Interviewer: A loop tyrosine with acidic neighbours marks this site on a Knr4/Smi1-like domain-containing protein from Bacillales.

The target sequence is: MAEIFGSHKNLSLEQIEKFEIEYNVKLTKLYKIFLLKWNGGKVAPNLFTISGEQGRSVLNVFYGIGDMYDNLADFIDIMDERLPAGFIPIGDDPAGNAICLGTKEPYYEKIYFWDHEQEPENSDDMSNMYFLANNIEEFLNSLYGEDEQNNS

The starting nanobody is: QVQLQESGGGLVQAGGSLRLSCAASGQTSRIKQMGWFRQAPGKEREFVALILKSKDKTYYADSVQGRFTISRDNAETTVYLQMNSLKPEDTAVYYCAAHTGAARLYRAQNLYWGQGTQVTVSS

Predicted starting complex, target first:
């Protein structure tokens, strides 16, 4: 359903593993498979629902590994000590909220929305974190367009 | 709440140099990206340069690559833009910007802005 476009130079598994060592992070199985297929990029359709109360948002971009502007290394650094333990940012929306990947149990593979307007003082406080999907593929399959919103 | 104050603009001849400063105040602890935009008369505001505060990593628009340098003061929340080899095409109001969220500075909608400082490059 969702199509990824504007991806950057393809990665090898070796490049991903080198990134993991350099930034002291362990990426998840399904997310690595995703990165091997698409090294960052934009998505269409790109709307997603956070919850009935929180509403919806727009997926702006997925981060890649490399020297591109929207890269994982930069955003892991930007969000360091601001996300709950065991999460990394993998994309964002136009307002500066983050799409996050759980890297450790009990959140392994899970996709969460981080609301920057509700950022708590204690980064381990999950009050601004909203569940989106059980993994990256489920998240992609959940994306919709304005025509789908109008038909609902 | 974040406030940004620019200084250092002025008139300079082509080939000259200027250094702009931007001081951030208020709730600055979550500012991880700061940078510069510019707006020439009759044109849209365009990205110039940004710096990541934690690692001093920098990015530049193609039009200024190699001529402009963005940096920061380690002791304060101040960012600088050193502009060398200035051209008449660099004439614009230069705006400082900051972002506290995840999105990259040049794409984010919720930026903090300074009031701007005029740079005029005469031929």
């Amino acid at each position: 359903m969702a199509e990824i476009f504007g991806s950057h130079k393809n990665l090898s598994l070796e490049q991903i593993e080198k990134f993991e060592i350099e930034y002291n992070v362990k990426l998840t199985k399904l997310y690595k498979i995703f990165l091997l297929k698409w090294n960052g990029g934009k998505v269409a359709p790109n709307l997603f629902t956070i919850s009935g109360e929180q509403g919806r948002s727009v997926l702006n971009v997925f981060y890649g590994i490399g020297d591109m502007y929207d890269n994982l290394a930069d955003f892991i650094d930007i969000m360091d000590e601001r996300l709950p333990a065991g999460f990394i940012p993998i994309g964002d929306d136009p307002a500066g909220n983050a799409i996050c990947l759980g890297t450790k149990e009990p959140y392994y593979e899970k996709i969460y929305f981080w609301d920057h307007e509700q950022e708590p003082e204690n980064s381990d406080d999950m009050s601004n974190m909203y569940f989106l999907a059980n993994n990256i593929e489920e998240f992609l399959n959940s994306l919709y367009g304005e025509d789908e919103q109008n038909n609902s | 709440q974040v406030q940004l104050q620019e200084s250092g603009g002025g008139l300079v001849q082509a080939g000259g140099s200027l250094r702009l400063s931007c001081a951030a105040s208020g709730q600055t602890s979550r500012i991880k990206q700061m940078g510069w935009f510019r707006q020439a008369p009759g044109k849209e505001r365009e990205f110039v340069a940004l710096i990541l505060k934690s690692k001093d990593k920098t990015y530049y628009a193609d039009s200024v690559q190699g001529r402009f340098t963005i940096s920061r003061d380690n002791a304060e929340t101040t960012v600088y833009l050193q502009m060398n080899s200035l051209k008449p095409e660099d004439t614009a109001v230069y705006y400082c910007a900051a972002h506290t969220g995840a999105a990259r500075l040049y794409r984010a909608q919720n930026l903090y802005w300074g009031q701007g400082t005029q740079v005029t490059v005469s031929s």

How do they meet?

Designer: All three CDR loops reach the target, with CDR2 and CDR3 converging on that tyrosine, Tyr69, and nearby Asp74. Every structure and outcome here is computed, not measured. Numbering runs sequentially along each chain rather than by an antibody scheme, and all changes are in the binder.

Interviewer: Following arginine 30 to asparagine, tyrosine 59 to phenylalanine and alanine 108 to glutamate, how does binding compare with the start?

Designer: It is predicted to be far worse. Originally, Arg30 forms a salt bridge with target Glu119, Tyr59 hydrogen-bonds to target Asn71 and Asp74, and Ala108 grazes target Pro94. The variant cannot be placed reliably, and no single change can be blamed.

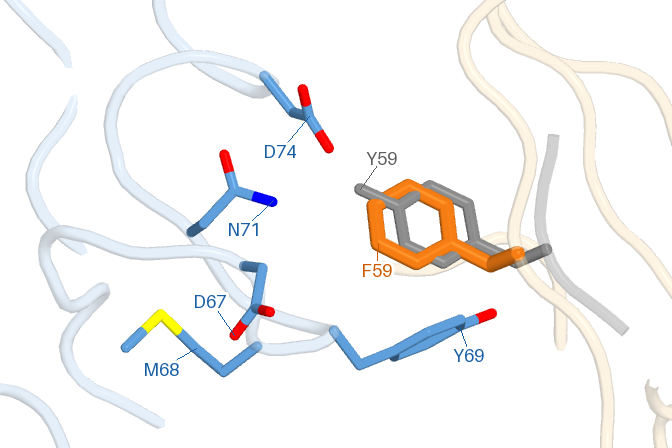
Tyrosine 59 to phenylalanine near target Tyr69, Asn71 and Asp74, with the old side chain gray, the new orange and target residues blue. These views use one predicted model apiece and draw its polar contacts as dashes; the text goes by what most predictions agree on, which may be fewer bonds.

Interviewer: Does tyrosine 106 to aspartate, in CDR3, favour binding?

Designer: It strongly favours predicted binding and is kept. The tyrosine lies against target Tyr69 and hydrogen-bonds to Asp70. The aspartate still touches Tyr69 but now hydrogen-bonds to it. Binder Arg104 also settles against that ring, and these gains apparently outweigh the loss of binder Tyr60's backbone bond to it.

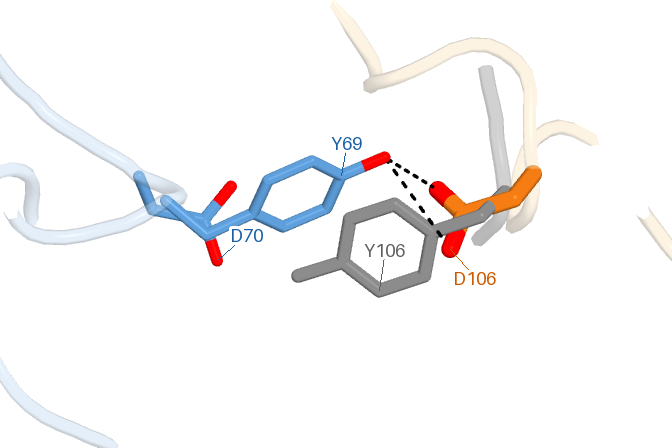
Tyrosine 106 to aspartate beside target Tyr69 and Asp70.

Interviewer: How would you classify threonine 100 to aspartate, also in CDR3?

Designer: As affinity-enhancing in the prediction, so it carries forward. The backbone bond to target Arg82 remains, while the aspartate adds packing and a hydrogen bond with target His116, a plausible source of the gain.

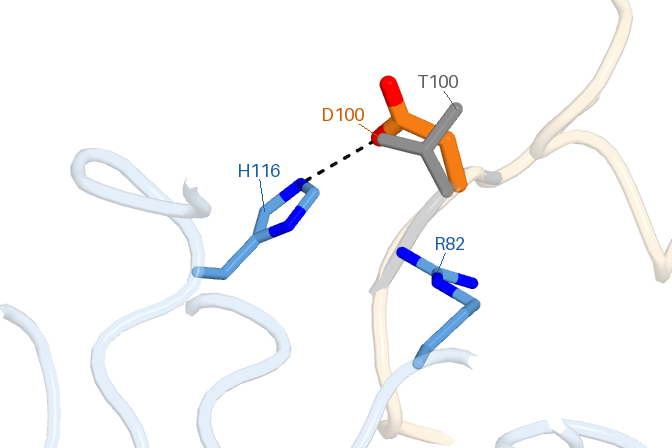
Threonine 100 to aspartate with target Arg82 and His116.

Interviewer: Were the binder to carry arginine 30 to lysine, alanine 103 to leucine and aspartate 106 to glycine, how would it fare?

Designer: Likely far worse than the best design so far. Leucine makes fuller contact with target Asp92 and Gly96, but lysine loses arginine's salt bridge to target Glu119 and its bond to the Pro120 backbone. Glycine gives up the hydrogen bond to target Tyr69. Any of the three could contribute.

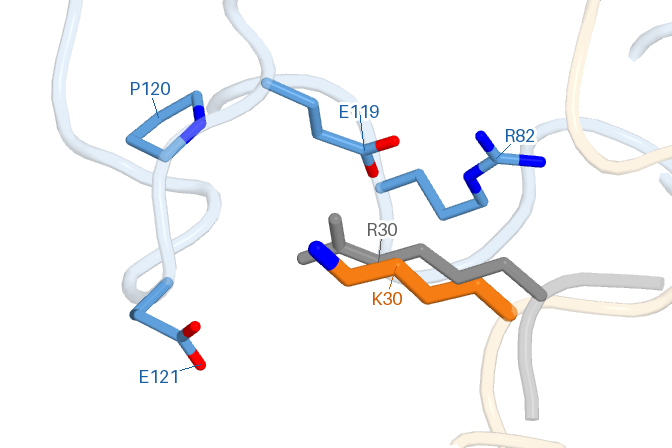
Arginine 30 to lysine near target Arg82, Glu119 and Pro120.

Interviewer: Is serine 54 to threonine, in CDR2, neutral?

Designer: Yes, it is predicted to be about neutral, and serine stays. Serine hydrogen-bonds to Asp77 on the target's helix, whereas threonine only brushes it, suggesting that this bond contributes little.

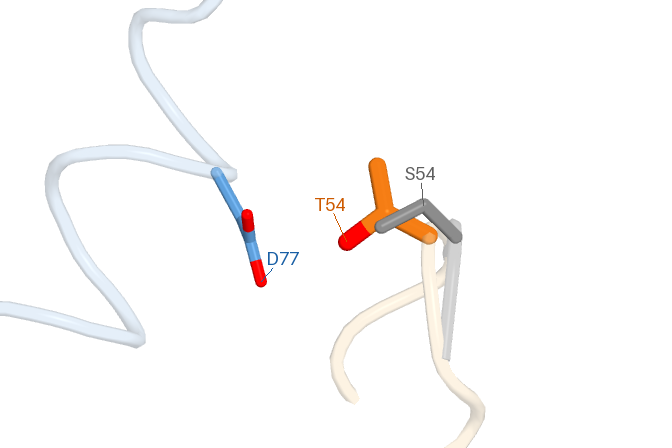
Serine 54 to threonine beside target Asp77.

Interviewer: After aspartate 106 to proline, how does binding compare with the best design so far?

Designer: Modelled binding is far worse. Proline still rests against target Tyr69 but cannot replace the hydrogen bond. Contact alone seems insufficient, though proline's rigid backbone may also strain the loop.

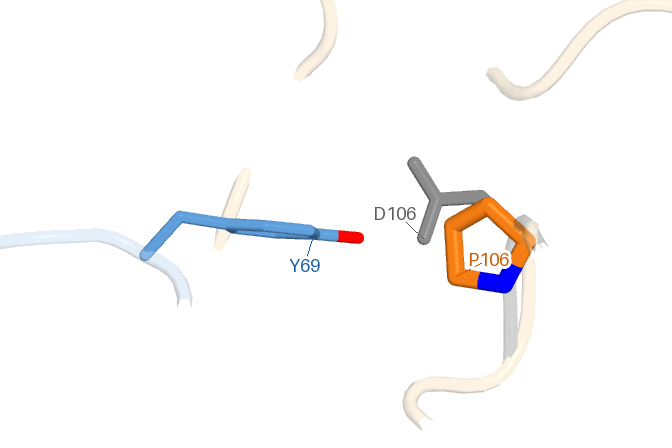
Aspartate 106 to proline beside target Tyr69.

Interviewer: Do lysine 32 to glutamate, serine 54 to valine and arginine 107 to serine favour or disfavour binding?

Designer: Together they favour predicted binding, and all three are kept. Glu32 touches target Ile78 as lysine did, and Val54 trades the hydrogen bond to target Asp77 for packing. Ser107 surrenders salt bridges to target Asp70 and Asp92, but binder Arg104 now pairs with Asp70, and the binder's Ala103 backbone bonds to Asp92. Neighbours may therefore compensate, although no change can be credited alone.

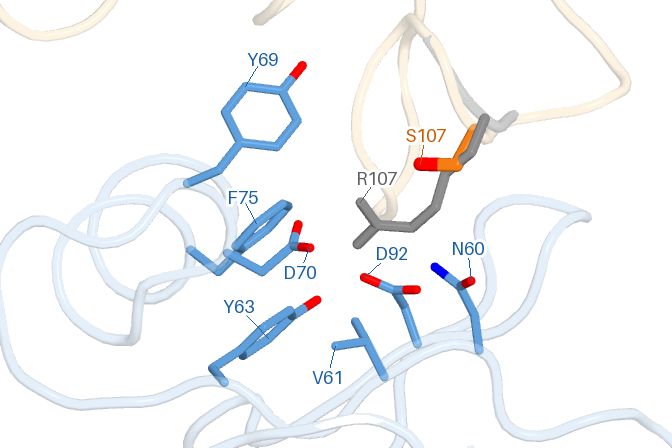
Arginine 107 to serine near target Asn60, Asp70 and Asp92.

Interviewer: Is alanine 102 to methionine, in CDR3, affinity-enhancing, affinity-reducing or neutral?

Designer: Affinity-reducing, as computed. Methionine keeps alanine's backbone bond to target Gly96 and contact with Ala98, and reaches further to residues including Tyr63, Phe75 and Met79. However, binder Gln33 leaves target Ile78, and binder Asn110 leaves target Ala95. The extra bulk may unseat other parts of the interface.

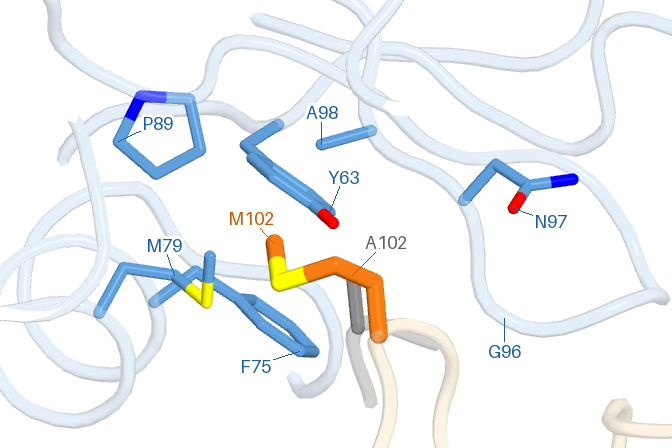
Alanine 102 to methionine among target Tyr63, Phe75, Met79 and Ala98.

Interviewer: How would the binder fare with tyrosine 59 to isoleucine, in CDR2?

Designer: Far worse, by prediction. Isoleucine preserves contact with target Tyr69 but has no hydroxyl to bond with Asn71 and Asp74. Binder Arg104 also loses its packing against Asp74, so the damage may spread.

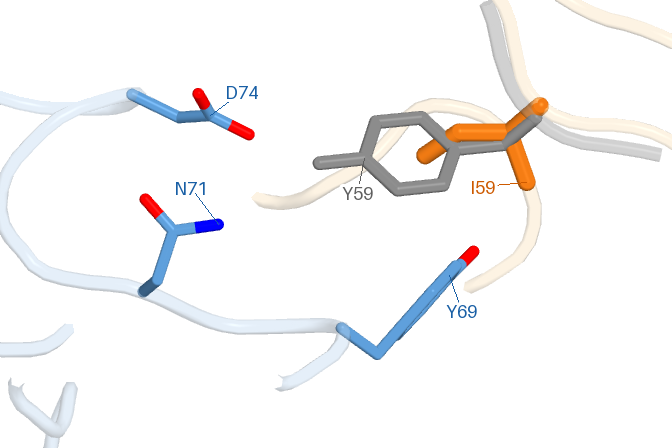
Tyrosine 59 to isoleucine with target Tyr69, Asn71 and Asp74.

Interviewer: Is arginine 104 to asparagine, in CDR3, a neutral change?

Designer: No, it is predicted to be very detrimental. Asparagine retains the bond to target Tyr69's backbone and touches Tyr69 and Phe75. But arginine's salt bridges to target Asp70 and Asp74 give way to a hydrogen bond with Asp70. This acidic patch appears to want a positive charge.

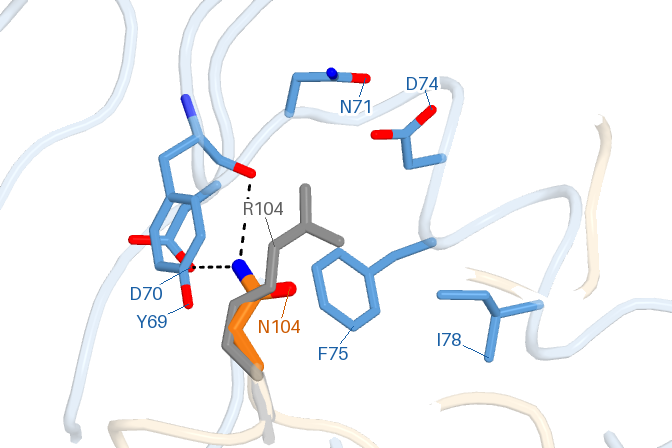
Arginine 104 to asparagine among target Tyr69, Asp70, Asp74 and Phe75.

Interviewer: Following leucine 52 to phenylalanine, aspartate 100 to glycine and arginine 104 to tyrosine, how does binding compare?

Designer: It is expected to be far weaker. Phe52 keeps contact with target Ile78 but not Asp74, and Gly100 loses target His116. Tyr104 hydrogen-bonds to target Asp74 but forms no salt bridges. A new bridge from binder Glu32 to target Arg82 apparently cannot offset the combined losses.

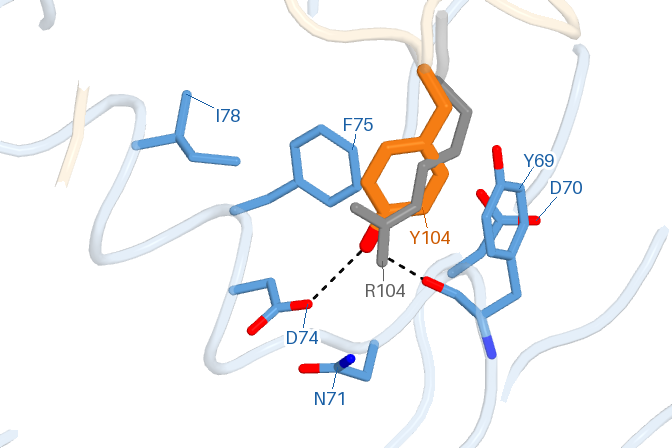
Arginine 104 to tyrosine among target Tyr69, Asp70, Asp74 and Phe75.

Interviewer: Does tyrosine 59 to valine favour binding?

Designer: It strongly disfavours modelled binding. Like isoleucine, valine touches target Tyr69 without bonding to Asn71 or Asp74. Binder Gln33, Leu52 and Ala103 also lose contacts, suggesting that a small branched residue supports this interface poorly.

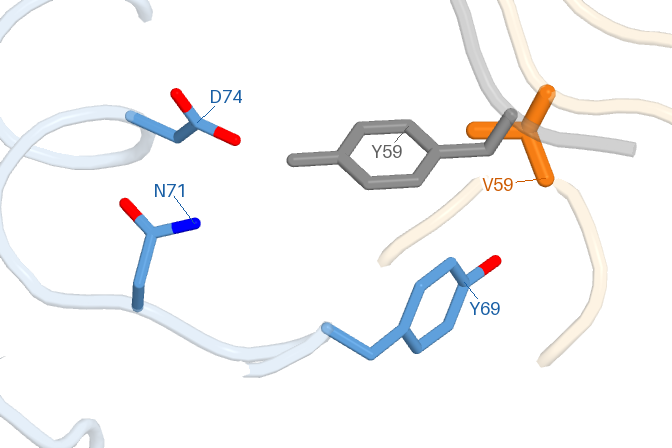
Tyrosine 59 to valine near target Tyr69, Asn71 and Asp74.

Interviewer: How would you classify alanine 103 to serine, in CDR3?

Designer: Roughly neutral in predicted affinity, so alanine stays. Both sit against target Asp92. Serine exchanges the backbone bond to that residue for a bond to target Gly96's backbone, perhaps an even trade.

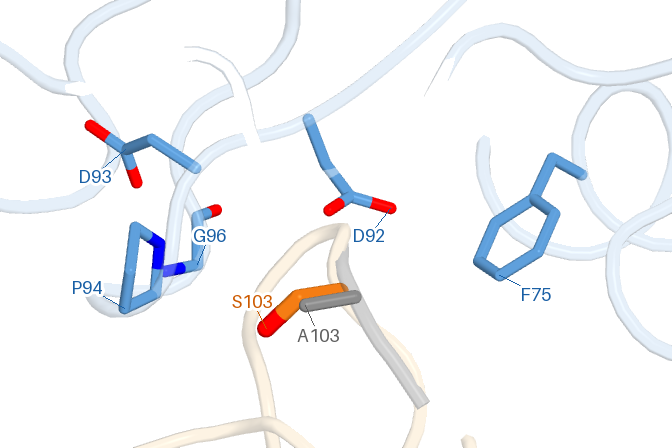
Alanine 103 to serine near target Asp92 and Gly96.

Interviewer: With glutamine 33 to glutamate, lysine 55 to glycine and aspartate 106 to arginine, how would the binder fare?

Designer: Likely far worse than the best design so far. Position 33 loses contact with target Ile78, position 55 its salt bridge to target Asp77, and position 106 its hydrogen bond to target Tyr69. Binder Leu52 and Val54 also lose their hold on the helix. The individual effects cannot be separated.

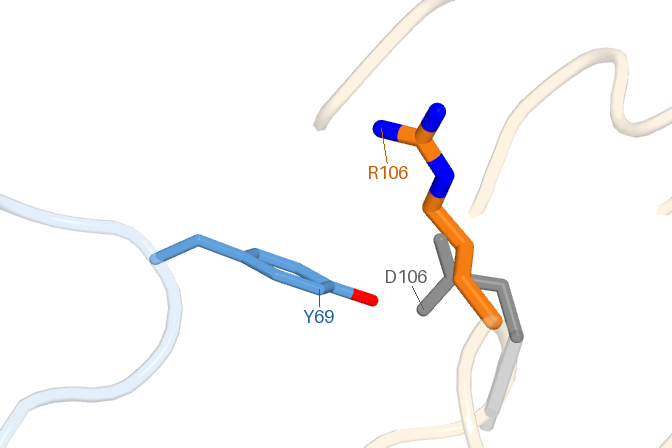
Aspartate 106 to arginine beside target Tyr69.

Interviewer: Is tyrosine 59 to phenylalanine neutral on its own?

Designer: No, it is computed to be detrimental. Removing just the hydroxyl preserves packing with target Tyr69 but eliminates the bonds to Asn71 and Asp74. The penalty is smaller than with isoleucine or valine, suggesting that both ring and hydroxyl contribute.

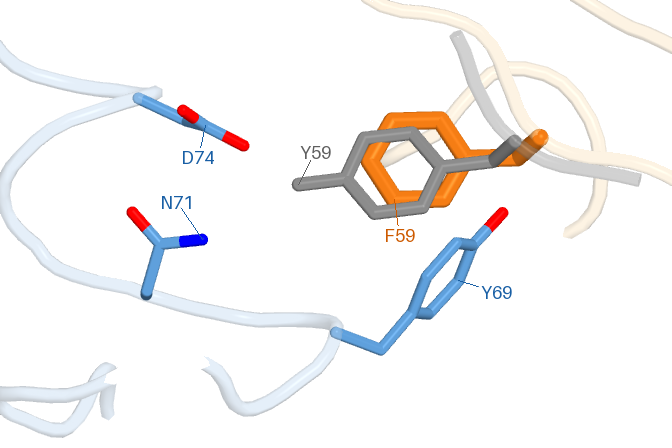
Tyrosine 59 to phenylalanine with target Tyr69, Asn71 and Asp74.

Interviewer: After arginine 104 to aspartate, how does binding compare?

Designer: Predicted binding is far worse. No dependable arrangement emerges, so the new contacts are unknown. Repulsion is plausible, since a negative charge replaces the partner of target Asp70 and Asp74.

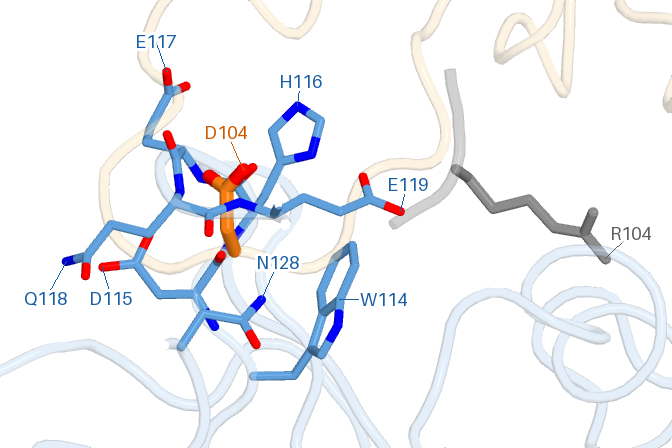
Arginine 104 to aspartate, laid onto the earlier design's pose, with target Trp114, His116, Glu117 and Glu119 drawn.

Interviewer: Which design comes out best overall?

Designer: The one combining lysine 32 to glutamate, serine 54 to valine, threonine 100 to aspartate, tyrosine 106 to aspartate and arginine 107 to serine. It is predicted to bind far better than the start, with a confidently modelled interface.

Its sequence is: QVQLQESGGGLVQAGGSLRLSCAASGQTSRIEQMGWFRQAPGKEREFVALILKVKDKTYYADSVQGRFTISRDNAETTVYLQMNSLKPEDTAVYYCAAHDGAARLDSAQNLYWGQGTQVTVSS

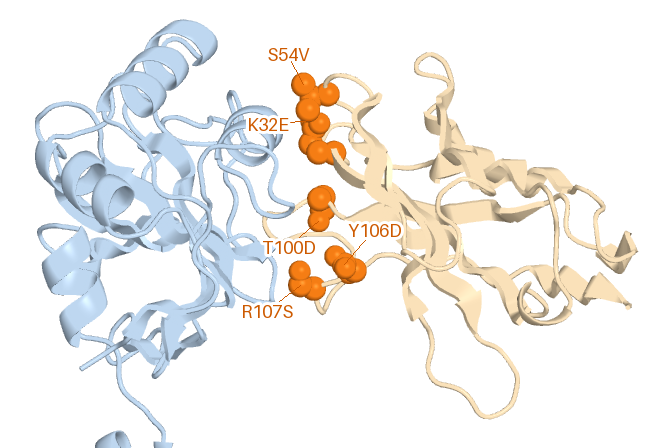
The final complex, with the target pale blue, the binder pale orange and side chains differing from the start as orange spheres.

Interviewer: What does this target want from a binder?

Designer: The predictions favour specific polar partners around target Tyr69: arginine at binder position 104 to pair with Asp70 and Asp74, tyrosine at 59 to bond with Asn71 and Asp74, and aspartate at 106 to bond with Tyr69 itself. Aspartate at 100 adds a hold on target His116. Binder Arg30 and Lys55 supply further salt bridges, though no variant isolates their worth.

Binder positions 54 and 103 appear to tolerate modest changes, while 102 prefers alanine to bulky methionine. The predictions argue against removing the charge at 104, losing the ring or hydroxyl at 59, or placing proline at 106.